The target was a DUF1048 domain-containing protein from Streptosporangiaceae: MAAESNEPKSRYRQYLEMVTGPIEDKKRYRQFKARTEQLPANYHTAIEALQRYMQYFAPGDADSLLTMLEDLADLFEQSAADGIPIREVVGEDPVEFAETFLRNYPAGHWIGRERERLSNAIDRATGDKQ

The starting design was a 79-residue minibinder: MSNYKFAEEVFEKLLEEGEDAALEWAKEASPEQLEEVINYLEEQKAKGEFKKYSAKQRRLIYLILIILSSEYLKKLREQ

Co-folded model of the target and the binder:
Amino acid sequence: MAAESNEPKSRYRQYLEMVTGPIEDKKRYRQFKARTEQLPANYHTAIEALQRYMQYFAPGDADSLLTMLEDLADLFEQSAADGIPIREVVGEDPVEFAETFLRNYPAGHWIGRERERLSNAIDRATGDKQ
Amino acid sequence: MSNYKFAEEVFEKLLEEGEDAALEWAKEASPEQLEEVINYLEEQKAKGEFKKYSAKQRRLIYLILIILSSEYLKKLREQ
Repeated sequence: MAAESNEPKSRYRQYLEMVTGPIEDKKRYRQFKARTEQLPANYHTAIEALQRYMQYFAPGDADSLLTMLEDLADLFEQSAADGIPIREVVGEDPVEFAETFLRNYPAGHWIGRERERLSNAIDRATGDKQ
Repeated sequence: MSNYKFAEEVFEKLLEEGEDAALEWAKEASPEQLEEVINYLEEQKAKGEFKKYSAKQRRLIYLILIILSSEYLKKLREQ
């Protein structure tokens, strides 16, 4: 169940609040982006791709989202410094990595809810077939 | 006996059991227990003690440290 059952914000609005919201949130986000730019080029490319994918699963509030991004940067910084290859960091299935990583944070699993809503709506439109 | 016997035992358990176990442990641990394990892991990292582990294990160690640090900070904010 979503954390705020009667007042779920759209993922798009939550993302906009992160990039356009309070000065402190904007500062944390800019610092995160600066950290990713300091990574070796291949690690930078990888973390940006992960961030782009993970926006579909964004945690339900700005602090949780920023914490997740900061933790991801921590992992990539430590892995790069240690010489751990990107394939070892994310594994053979980067989608599985991203979704497993997200389990550590409050669920912004709205994509699952939207998938279910779509399926149900189509079932209703087609005469309630299974 | 080192000041880190507790932290060593926790670390070895979490390294064996994985990141889900680390999150579960961190949620139940006191701020003092978290700080002790975090300090132990930071010292081991600084001493290069993790080089004896495989890259897969070192990745897990860094995840454990991240999870514990995140929960530690959450608990401090709640005080």

The site on the target was largely helical and combined acidic residues (D63, D71, D82, E88) with hydrophobic ones (L75, I84, V89, F97, F101). The starting binder met it mainly through helix 4, where R58 and R77 formed salt bridges with target D82 and D63, and L63 rested against target L75 and F101. All structures and outcomes reported here were computed rather than measured, and real binding may differ. Each candidate was compared with the parent sequence, the best design up to that point.

After R59V/Y62K/R77E, the binder was predicted to bind more loosely, and no reliable complex was obtained. In the parent sequence, R59 hydrogen-bonded to the backbone of target V89, Y62 to target D82, and R77 paired with target D63. Valine cannot donate a side-chain hydrogen bond and glutamate would tend to repel D63, so several losses may have combined.

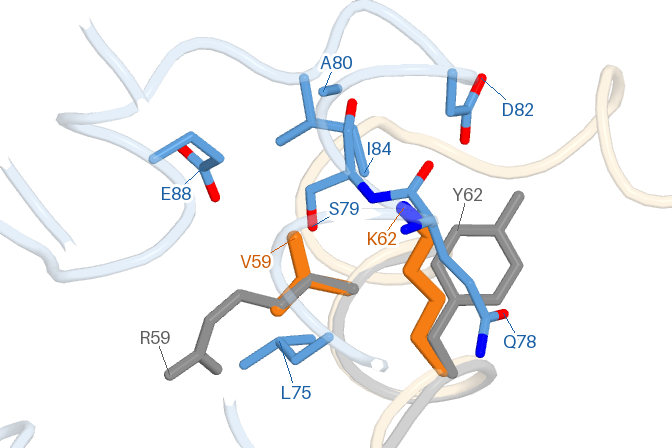
Binder changes R59V/Y62K are laid onto the parent pose near target Q78, D82, I84 and E88, with old side chains gray, new ones orange and target residues blue. Here and below, any dashes link polar atoms that lie close in one sampled model; a bond that most other predictions lack is treated as absent in the text.

If A55P/Y62F were made, binding would probably be compromised, according to the prediction. The candidate could not be placed with confidence. Binder A55 had only grazed target I84 and E88, whereas Y62 had hydrogen-bonded to target D82. Phenylalanine lacks the necessary hydroxyl, although the proline may also have contributed.

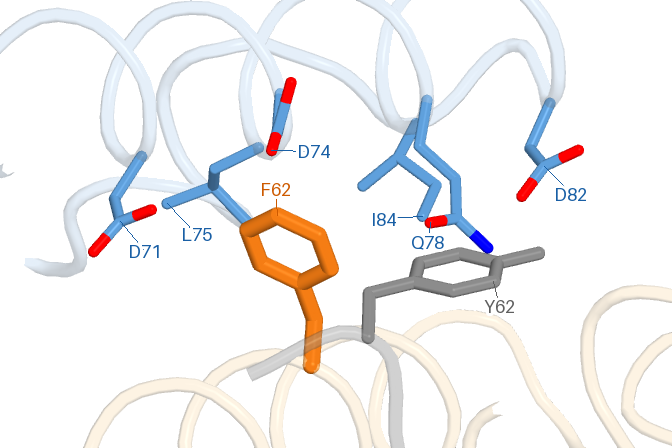
Binder change Y62F is shown with target Q78, D82 and I84.

For the D20E/A55L/I67S candidate, the predicted strength of binding grew greatly, and it became the parent sequence. The longer binder E20 reached a salt bridge with target R103, L55 packed against target I84, and S67 replaced a nonpolar contact on target N104 with a hydrogen bond. Each suited its partner, but none could be credited alone. Elsewhere, binder K56, I66 and S70 gained contacts with target E88, F101 and the N104 backbone, respectively, while binder R59, Y62 and I66 lost those with target F97, I84 and L75.

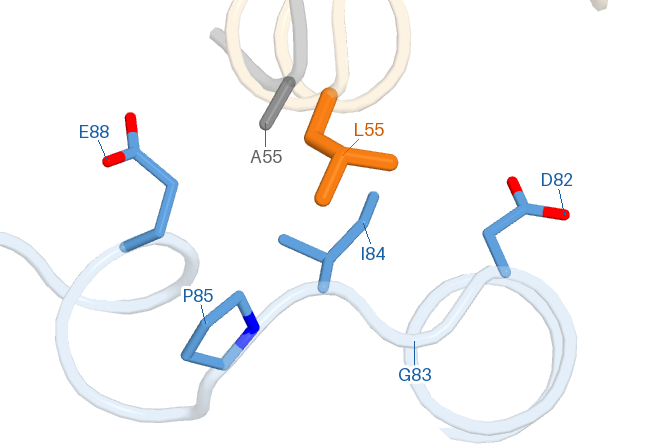
Binder change A55L is shown with target I84, P85 and E88.

The L23I/L55P/S67I candidate's modelled engagement with the target faded sharply, leaving no dependable pose. Binder L23 had lain against target R103 and N104. The other changes removed the leucine on target I84 and the hydroxyl bonded to target N104, plausibly undoing much of the preceding gain.

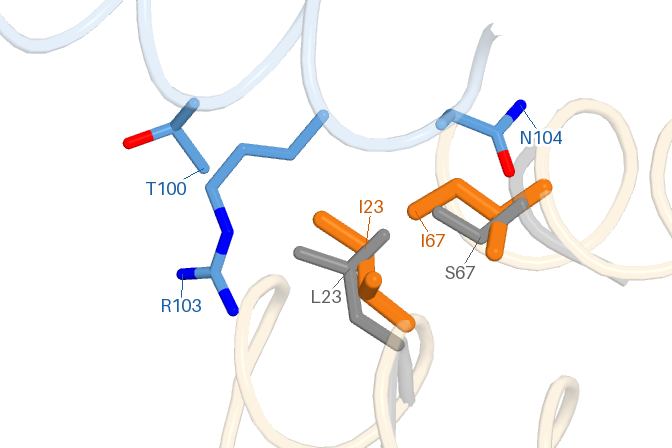
Binder changes L23I/S67I are shown with target T100, R103 and N104.

When E20P/L55Y/K56L was introduced, predicted binding weakened greatly, and the binder's position became uncertain. In the parent sequence these residues had contacted target R103, I84 and E88, respectively. Proline could not keep the salt bridge, tyrosine may have been too bulky, and leucine removed a positive charge beside an acid.

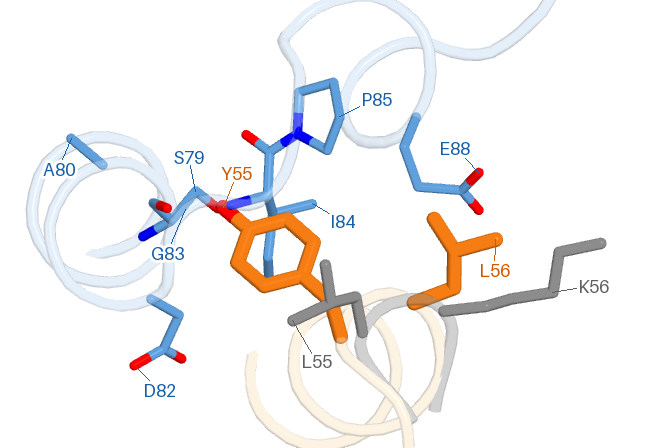
Binder changes L55Y/K56L are laid onto the parent pose near target I84, P85 and E88.

The binder was altered by L23I/K74Q. Its predicted grip tightened, and both changes were carried forward. Binder K74 had lacked a steady partner, but Q74 hydrogen-bonded to the backbone of target N104 and packed against target P106. Binder I23 only brushed target T100, R103 and N104, touching more lightly than leucine had, so the glutamine seemed the likelier contributor, though it was not tested alone.

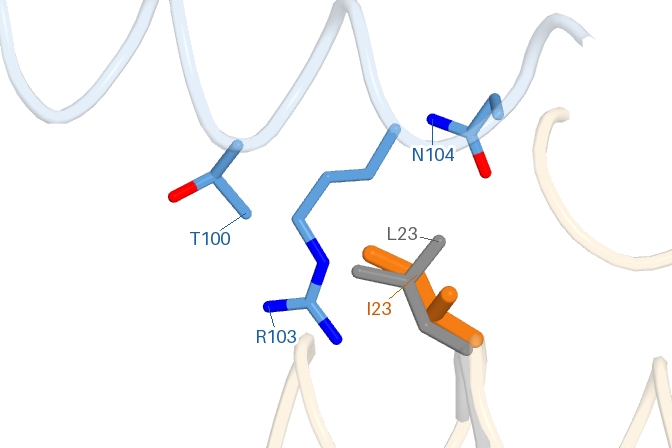
Binder change L23I is shown with target T100, R103 and N104.

After E19L/K27E, the binder was expected to bind far more loosely. Binder L19 lay against target T100 as the glutamate had, position 27 traded a glancing contact with target R103 for one with target H109, and binder L63 gained packing on target F97. These contacts did not explain the decline.

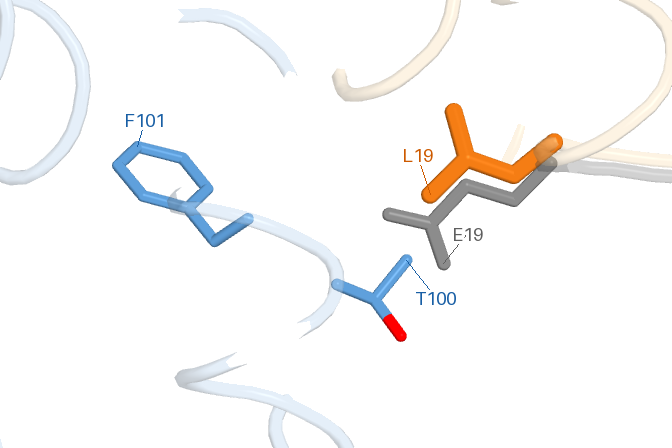
Binder change E19L is shown with target T100 and F101.

If I23S/R59F were made, binding would be expected to suffer severely. No credible complex emerged. Binder I23 had made only light contact, but R59 had packed against target E88 and V89 and hydrogen-bonded to their backbone. A phenyl ring offers no donor to backbone carbonyls, which may account for the loss.

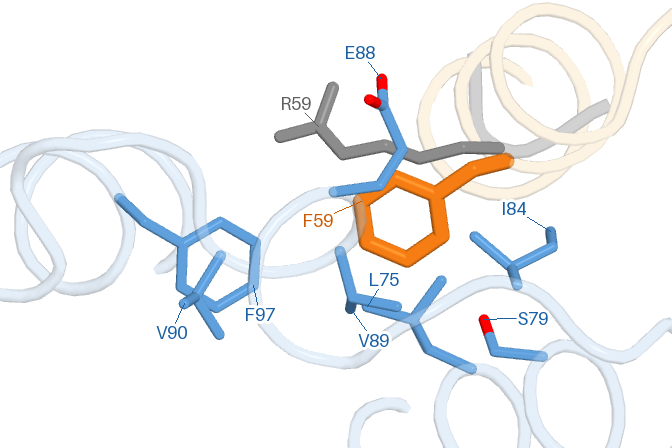
Binder change R59F is laid onto the parent pose near target E88, V89 and F97.

For the K45Q/I66W/Q74V candidate, the computed strength of binding shrank greatly, and the pose was unresolved. Binder K45 had hydrogen-bonded to target Q78, I66 had sat against target D71 and F101, and Q74 had bonded to the target N104 backbone. Tryptophan may have crowded the middle of the interface, while valine could not reproduce the glutamine's hydrogen bond.

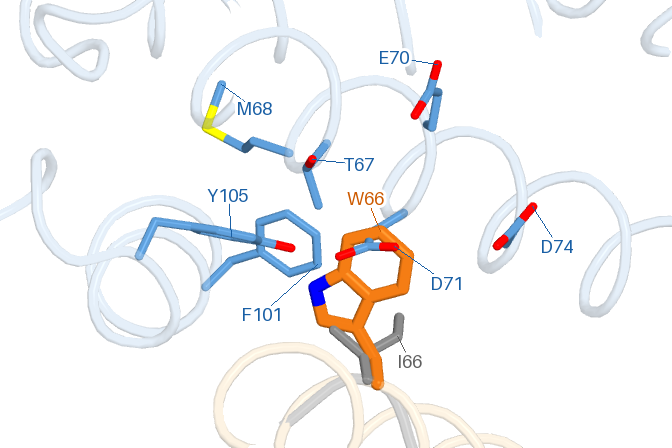
Binder change I66W is laid onto the parent pose near target D71, F101 and Y105.

The E20K/R59V/S67H candidate's predicted engagement fell steeply, with no trustworthy placement. Binder K20 put a positive charge where glutamate had paired with target R103, and V59 gave up the arginine that bonded to the target E88 and V89 backbone. Binder H67 also needed more room than the serine beside target N104. Any of these could have been responsible.

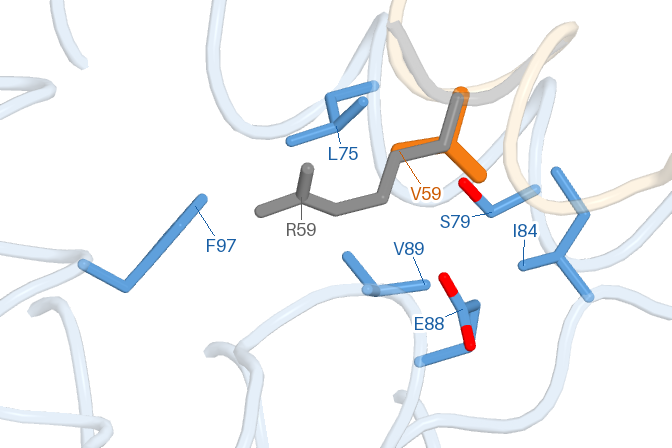
Binder change R59V is laid onto the parent pose near target E88, V89 and F97.

When E20K/E24R/S67H was introduced, binding was predicted to weaken greatly, and the complex was again ill defined. Binder E20 and E24 had both formed salt bridges with target R103, so reversing their charges probably turned attraction into repulsion. The effect of histidine near target N104 could not be separated from this.

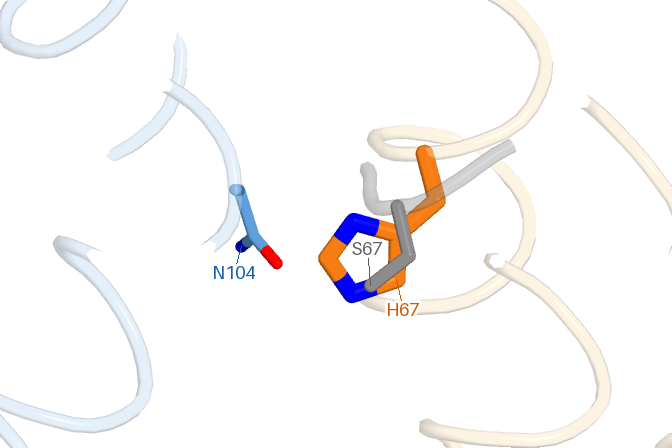
Binder change S67H is shown with target N104.

The binder was altered by I23W/L55F/Y62Q. Its modelled grip loosened greatly, and no reliable pose remained. Binder Y62 had lain across target Q78 and D82 while hydrogen-bonding to the latter, a combination the shorter glutamine would be unlikely to match. The new aromatic rings may also have fitted poorly beside target R103 and I84.

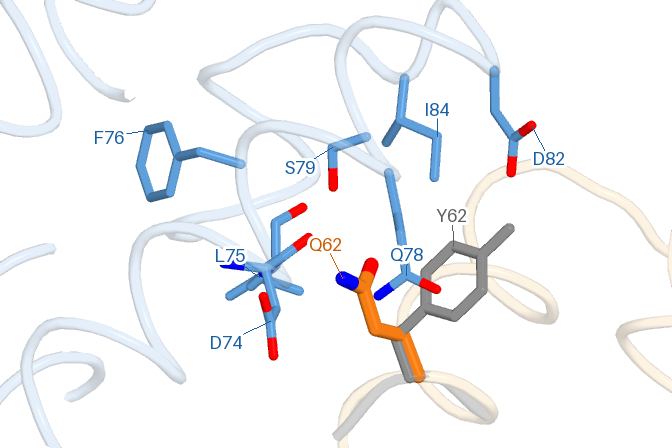
Binder change Y62Q is laid onto the parent pose near target Q78, D82 and I84.

After Q33E/E71Q/L73R, the binder was predicted to bind more tightly, and this candidate became the parent sequence. None of the replaced residues had steadily contacted the target. Binder R73 now packed against target T67 and formed a salt bridge with target D71, while binder Q71 grazed target N104 and binder E33 still had no partner. The added charge pairing was the most plausible explanation, although no candidate isolated it.

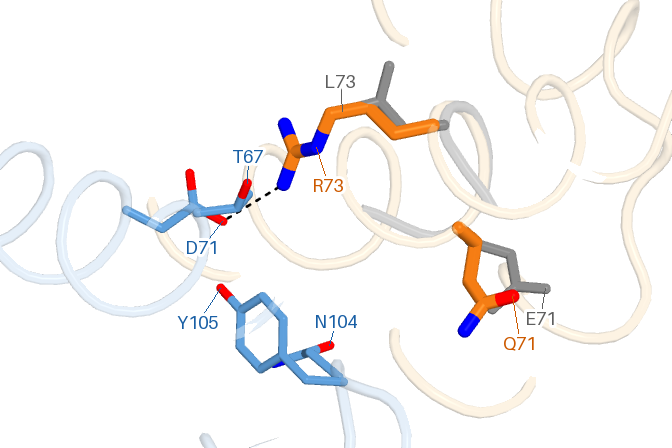
Binder changes E71Q/L73R are shown with target T67, D71, N104 and Y105.

If E20D/I66N/Q74K were made, the prediction was that binding would be badly compromised. Binder D20 kept the salt bridge with target R103. Binder N66 stayed against target D71 and hydrogen-bonded to target Y105, but both it and binder L63 lost their packing on target F101. Binder K74 had no steady contact, and S70 no longer packed on target N104. The new hydrogen bond apparently did not compensate for the losses around F101 and N104.

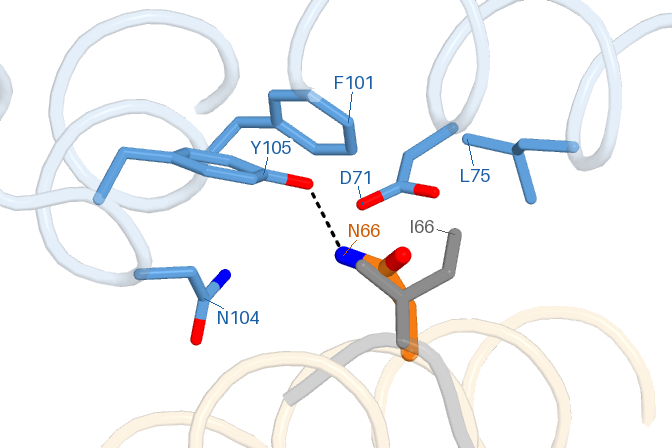
Binder change I66N is shown with target D71, F101 and Y105.

For the I23L/L55P/R73L candidate, the predicted strength of binding dropped sharply. Binder L23 still packed against target R103, but P55 only skimmed target I84, and L73 lost the contacts with target T67 and D71. Binder E19 also stopped packing on target T100. Weaker anchoring toward both ends of helix 4 was a likely cause.

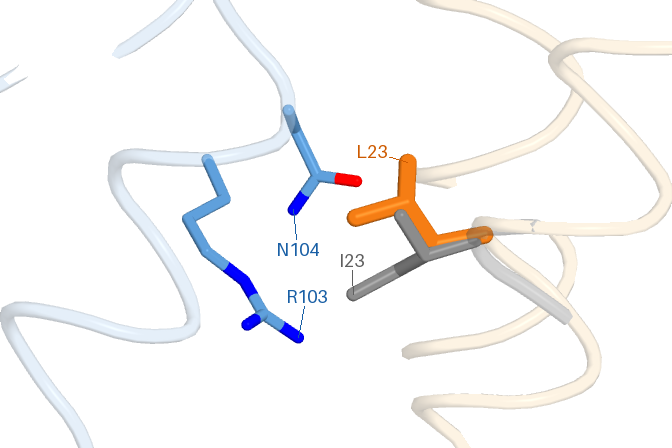
Binder change I23L is shown near target R103 and N104, with the parent binder laid onto the new pose.

The L55M/K56R candidate's computed engagement remained about steady, and the parent sequence was retained. Binder M55 reached target P85 as well as I84, and R56 turned a packing contact with target E88 into a salt bridge. Both side chains appeared compatible with this edge of the site, but their new contacts brought no evident benefit.

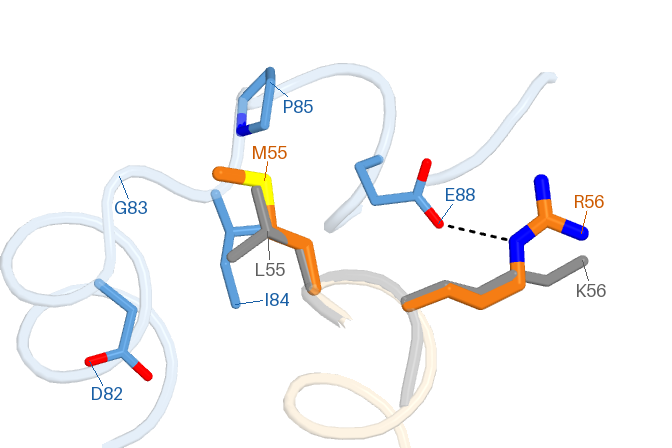
Binder changes L55M/K56R are shown with target I84, P85 and E88.

When K27E/R58L/S69T was introduced, predicted binding stayed about the same, and the changes were not kept. Binder E27 removed a like charge near target R103, L58 exchanged the salt bridge with target D82 for packing, and position 69 remained without a steady contact. A gain and a loss may have cancelled, or each may have mattered little. The tolerance of K27E here suggested that E19L had caused the earlier decline, although the backgrounds differed.

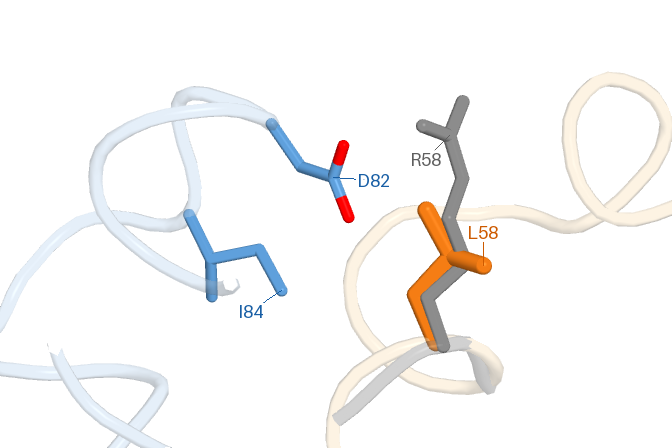
Binder change R58L is shown with target D82 and I84.

The best design overall carried D20E/L23I/Q33E/A55L/I67S/E71Q/L73R/K74Q. It was predicted to bind far better than the starting design, with a confidently modelled interface. Its sequence was: MSNYKFAEEVFEKLLEEGEEAAIEWAKEASPEELEEVINYLEEQKAKGEFKKYSLKQRRLIYLILISLSSQYRQKLREQ

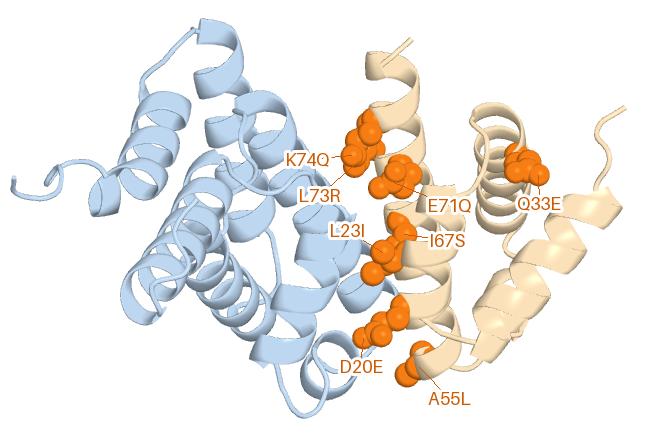
The whole final complex is shown with the target pale blue, the binder pale orange and the side chains that differ from the start as orange spheres.

Taken together, the predictions favored a binder helix with an aliphatic center and polar or basic residues on either side. Binder L63 and I66 covered target F101, with L63 also on target L75, and leucine or methionine at binder position 55 suited target I84. Binder R59 bonded to the target E88 and V89 backbone, Y62 to target D82 and K45 to target Q78, while binder R73 and R77 paired with target D71 and D63. Around target N104, the favored binder residues were hydrogen-bonding ones, with serines at 67 and 70 and glutamine at 74. Acids at 20 and 24 on binder helix 2 complemented target R103, whereas the salt bridge from binder R58 appeared dispensable.

The predictions disfavored binders with positive charge at 20 and 24, leucine at 19, proline or an aromatic ring at 55, tryptophan or asparagine at 66, or a bulky residue at 67, as well as those that gave up R59, Y62, R73 or Q74. Because every candidate combined several changes, these preferences for individual positions remained inferences.